Biochemist: The target is an archaeal ribonuclease Z: MDSLIFLGTGGGRFVTPTQLRATGGIVYKTGNHQIHIDPGPGALLRCKECKINPFDTDIIIVTHTHIDHSNDLNIMVEAVTKSTMEKRGTLITVNSVLEEKVLSEYHRKLLGKIAILKPGETLELEGLTIEATKCKHSHEEVIGIKFKTKDYTIYLTGDTKNYPGFEKNFEGADLVIANAALPASRELPYHMSTKDLIETLKLVKDKPGKVVITHFGHEMINLGPEVEAERIEKETGVKIEAAKDGMVLTLQHK

The starting nanobody, numbered sequentially, is: EVQLVESGGGVVQPGGSLRLSCAASGFTISDYSMYWYRQAAGIERELIAYIGVFGNKNYVDSVKGRFTISRDNSENTMYLQMNSLRAEDTGLYYCARDNEPGIDRFPPSPGLDHWGQGTLVTVSS

Structural biologist: All structures and binding outcomes here are computed predictions, not laboratory measurements.

Biochemist: The first candidate is R105Y, in the binder's CDR3. With only that difference, would binding remain the same?

Structural biologist: The starting design has no reliable placement on the target, so Arg105 has no assignable partners. Binding is predicted to decrease. The tyrosine version cannot be placed either, leaving the cause unclear.

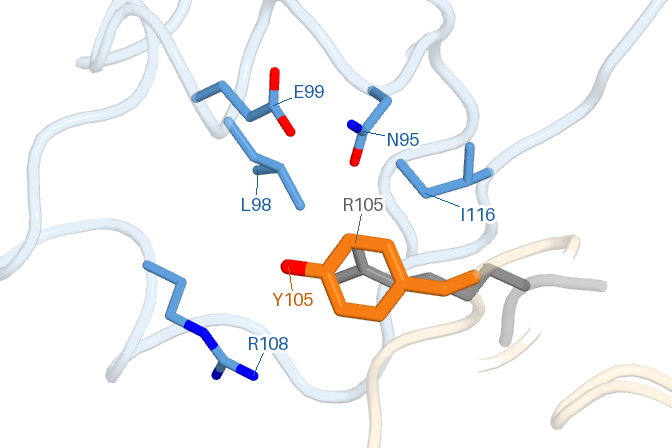
R105Y is shown with the old side chain in gray, the new one in orange, and target Asn95, Leu98, Glu99, Arg108 and Ile116 in blue. Throughout, dashed lines are the polar contacts of just the one model drawn; only those that persist from model to model count as bonds in the text.

Biochemist: Is N56L in CDR2, together with R105S, expected to enhance or reduce affinity?

Structural biologist: It is expected to reduce it. Docking is uncertain before and after, and the two mutations' effects cannot be separated.

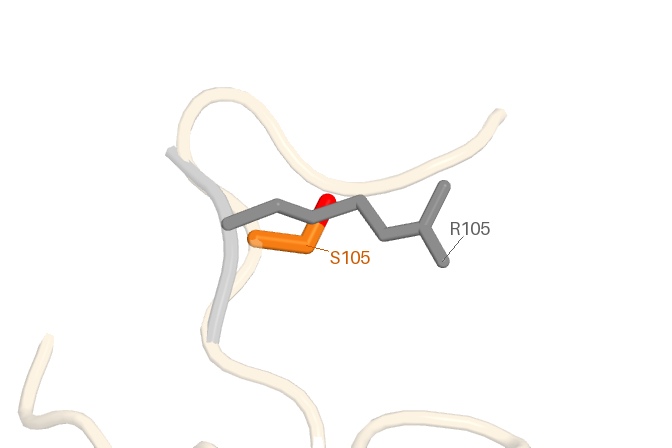
R105S is shown with the old binder laid onto the new pose and no target residue close enough to draw.

Biochemist: Would F54S, in CDR2, likely compromise the binder's hold?

Structural biologist: Yes, the predicted hold weakens. Serine gives up a large aromatic surface, but without a trustworthy pose I cannot name a lost contact.

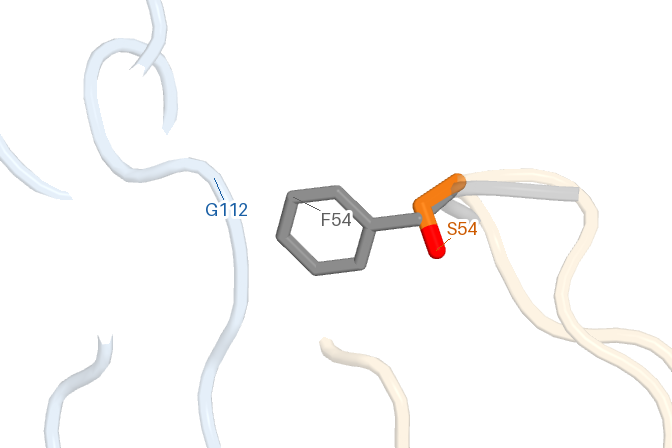
F54S is shown near target Gly112, with the old binder laid onto the new pose.

Biochemist: If D104V in CDR3 were the only change, would binding stay the same?

Structural biologist: No, it is computed to decrease. Exchanging an acid for a branched hydrocarbon leaves the binder's placement unresolved.

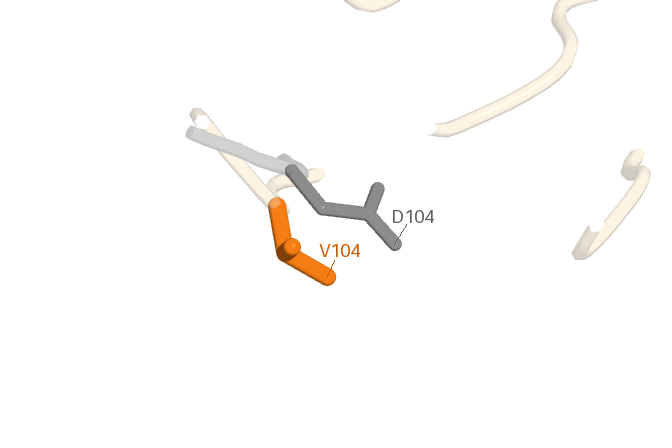
D104V is shown with the old binder laid onto the new pose and no target residue within drawing range.

Biochemist: Should D104L with R105N raise or lower affinity?

Structural biologist: The pair is expected to lower it. Two neighboring charges disappear from CDR3, but there are no dependable contacts to explain the result.

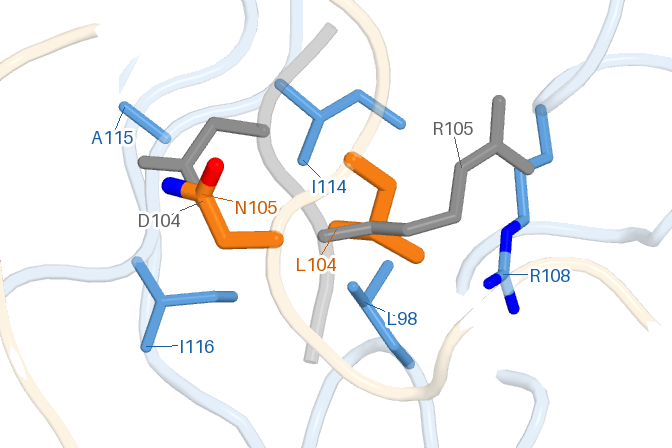
D104L and R105N are shown with target Leu98, Arg108, Ile114, Ala115 and Ile116, the old binder laid onto the new pose.

Biochemist: Would F54W plus D104Y loosen the hold?

Structural biologist: Probably, according to the prediction. Both add aromatic bulk, and no convincing binding mode emerges. The starting design remains the current lead.

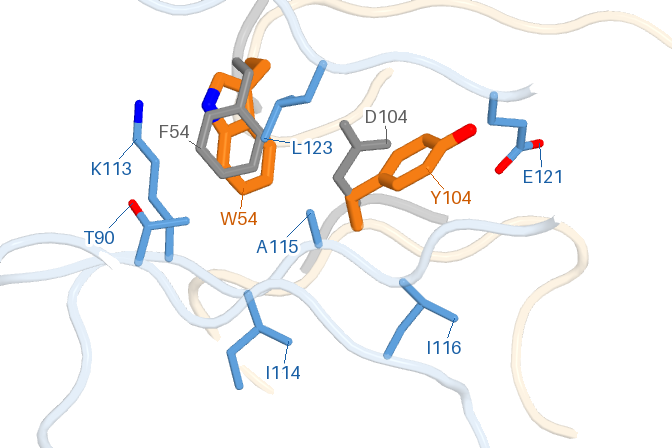
F54W and D104Y are shown with target residues including Thr90, Lys113, Ile114, Ile116 and Leu123.

Biochemist: With G102N alone, in CDR3, would binding be unchanged?

Structural biologist: Gly102 has no contacts I can trust. With asparagine there, predicted binding increases, and this becomes the current lead. The binder now has a defined pose, with Asn102 hydrogen-bonded to target Ile114, backbone to backbone. Glycine could make that bond too, so the benefit may come from restricting a flexible loop.

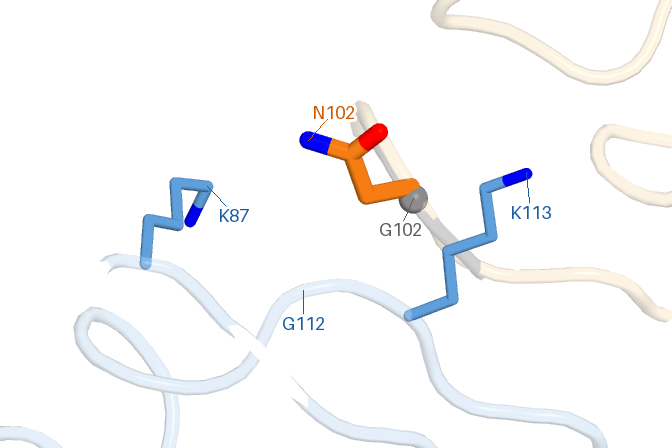
G102N is shown with target Lys87, Gly112 and Lys113.

Biochemist: On that background, is V53I with D104E expected to enhance or reduce affinity?

Structural biologist: Val53, in CDR2, rests against target Lys113 and hydrogen-bonds to it through its own backbone. Asp104 makes main-chain bonds with target Ile114 and Ile116 and touches Ala115. The pair is expected to enhance affinity, and both mutations carry forward.

Ile53 keeps valine's contacts, while Glu104 keeps the main-chain bonds but leaves target Ala115. Farther along, binder Arg105 gains a hydrogen bond to target Asn95, and binder Phe106 settles against target Leu117 and Glu121. CDR3 may be better seated, though neither mutation can take individual credit.

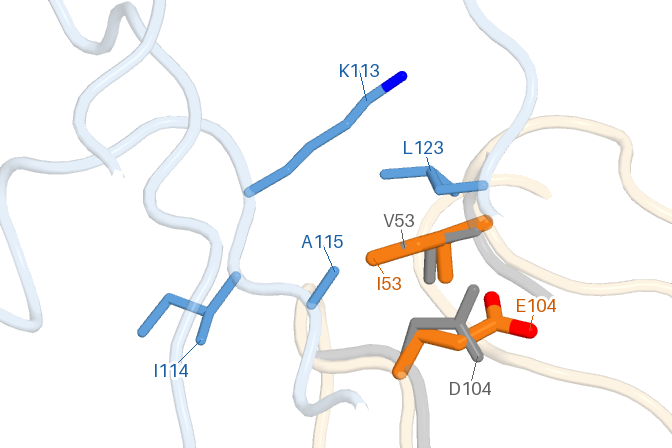
V53I and D104E are shown with target Lys113, Ile114, Ala115 and Leu123.

Biochemist: Would I53Y likely compromise the hold?

Structural biologist: Ile53 lies against target Lys113 and bonds to it through the backbone. Yes, the predicted hold is far weaker, and the binder no longer docks reliably. An aromatic ring may be too bulky where valine and isoleucine fit.

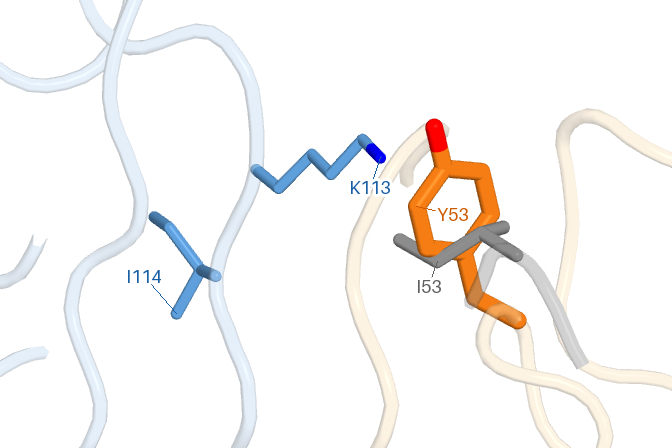
I53Y is shown with target Lys113 and Ile114.

Biochemist: If F106I in CDR3 were the only difference from the current lead, would binding remain the same?

Structural biologist: Phe106 leans on target Leu117 and Glu121. No, predicted binding increases greatly, making this the current lead. Ile106 retains both contacts, reaches target Leu123, and forms backbone hydrogen bonds with target Ile116 and Lys118. Binder Pro107 also comes to rest on target Lys118 and Glu121. Beta-branched isoleucine favors an extended backbone, which plausibly helps CDR3 pair farther along the target's strand.

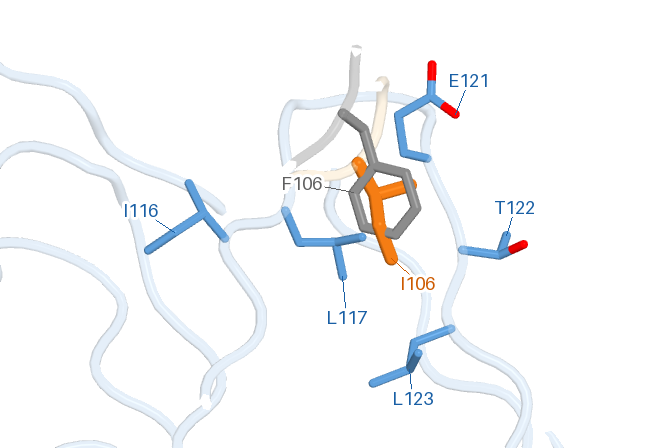
F106I is shown with target Ile116, Leu117, Glu121, Thr122 and Leu123.

Biochemist: Is I103W, in the same loop, expected to help or hurt affinity?

Structural biologist: Ile103 sits against target Ile114. Tryptophan is expected to hurt severely. No reliable pose remains, so I can only infer that its large ring crowds the site or disturbs the strand pairing.

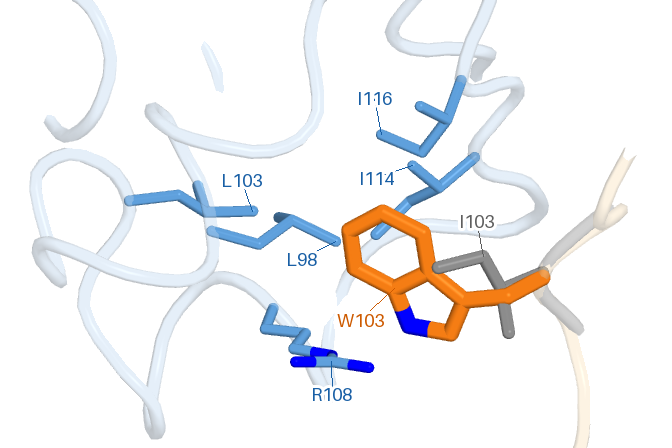
I103W is shown laid onto the earlier design's pose, with target Leu98, Leu103, Arg108, Ile114 and Ile116.

Biochemist: Would F54L weaken the grip?

Structural biologist: In the current lead, Phe54 spans target Thr90, Lys113, Ile114, Ala115, Leu123 and Leu125. Yes, the modelled grip weakens. Leucine still meets target Thr90, Lys113 and Leu123 but loses the others. Hydrophobicity alone seems insufficient, and the broad, flat ring probably covers this largely nonpolar patch better.

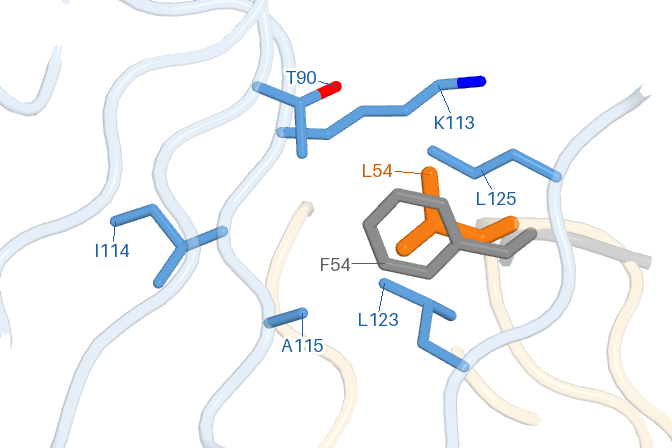
F54L is shown with target Thr90, Lys113, Ile114, Ala115, Leu123 and Leu125.

Biochemist: With N102Y and P107K together in CDR3, would binding stay the same?

Structural biologist: Asn102 pairs with the backbone of target Ile114, and Pro107 contacts target Lys118 and Glu121. No, computed binding falls sharply.

Tyr102 keeps the backbone bond and adds contact with target Lys87, but Lys107 only grazes target Glu121. Binder Ile106 loses its bonds to target Ile116 and Lys118 and its contact with Leu117. Binder Asn56 now touches target Glu124 and hydrogen-bonds to its backbone, apparently without compensating. The strand pairing seems to fray, perhaps for want of proline's rigidity, although either mutation could be responsible.

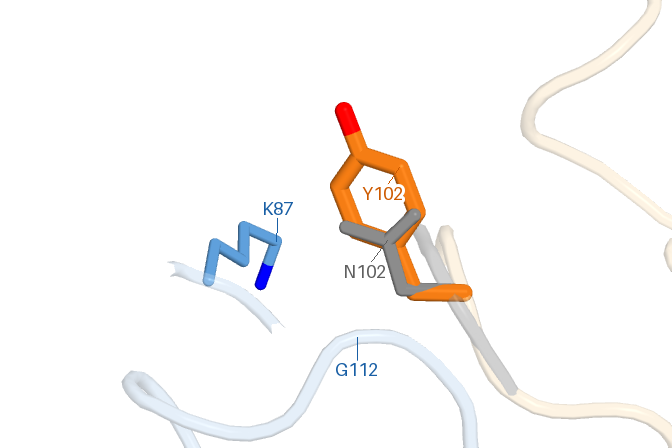
N102Y is shown with target Lys87 and Gly112.

Biochemist: Is I53E expected to enhance or reduce affinity?

Structural biologist: Ile53 still has its packing and backbone hydrogen bond with target Lys113. Glutamate is expected to reduce affinity greatly, and the pose becomes uncertain. A nearby lysine does not guarantee a salt bridge. Taken with the tyrosine result, this suggests the position needs a compact, nonpolar side chain.

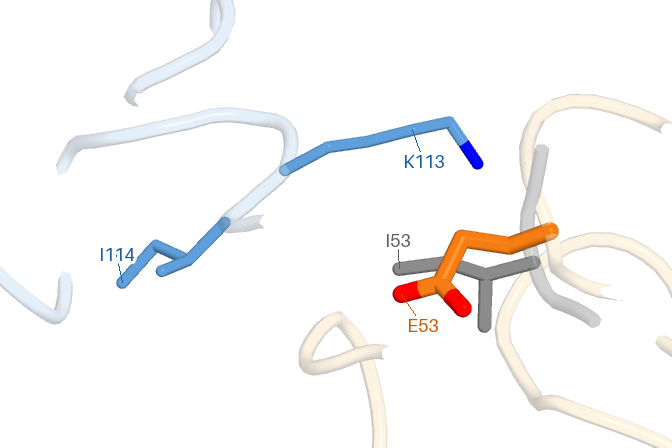
I53E is shown with target Lys113 and Ile114.

Biochemist: Which design comes out best overall?

Structural biologist: The one carrying V53I, G102N, D104E and F106I, which has a confidently modelled interface and is predicted to bind far better than the start: EVQLVESGGGVVQPGGSLRLSCAASGFTISDYSMYWYRQAAGIERELIAYIGIFGNKNYVDSVKGRFTISRDNSENTMYLQMNSLRAEDTGLYYCARDNEPNIERIPPSPGLDHWGQGTLVTVSS

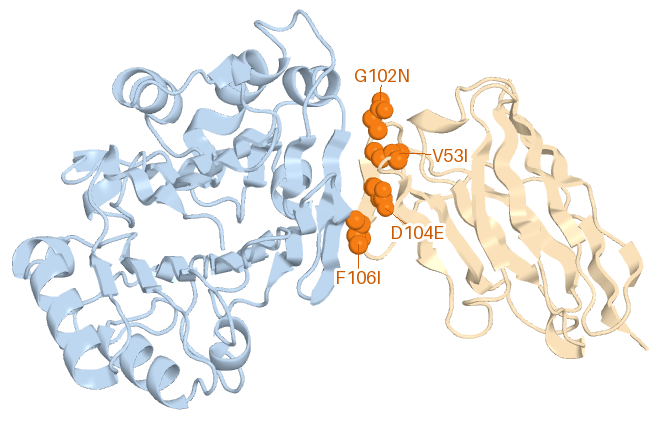
The whole final complex is shown with the target in pale blue, the binder in pale orange, and side chains that differ from the start as orange spheres.

Biochemist: What does this target want from a binder?

Structural biologist: The predictions favor an extended CDR3 whose backbone, at positions 102, 104 and 106, pairs with target Ile114, Ile116 and Lys118. They prefer asparagine over glycine at 102, and isoleucine over the aromatics tried at 103 and 106. Binder Glu104 and Pro107 fit this arrangement, though neither is assessed alone. Alongside, binder Glu100 forms a salt bridge with target Arg108, and binder Arg105 bonds to target Asn95 and rests on Ile116, despite sitting near the like charge of target Arg108.

In CDR2, they favor a compact aliphatic residue at 53 against target Lys113, and phenylalanine at 54 over the patch around target Ala115, Leu123 and Leu125. They argue against tyrosine or glutamate at 53, smaller side chains at 54, tryptophan at 103, and combinations such as N102Y with P107K that add peripheral contacts while giving up backbone pairing.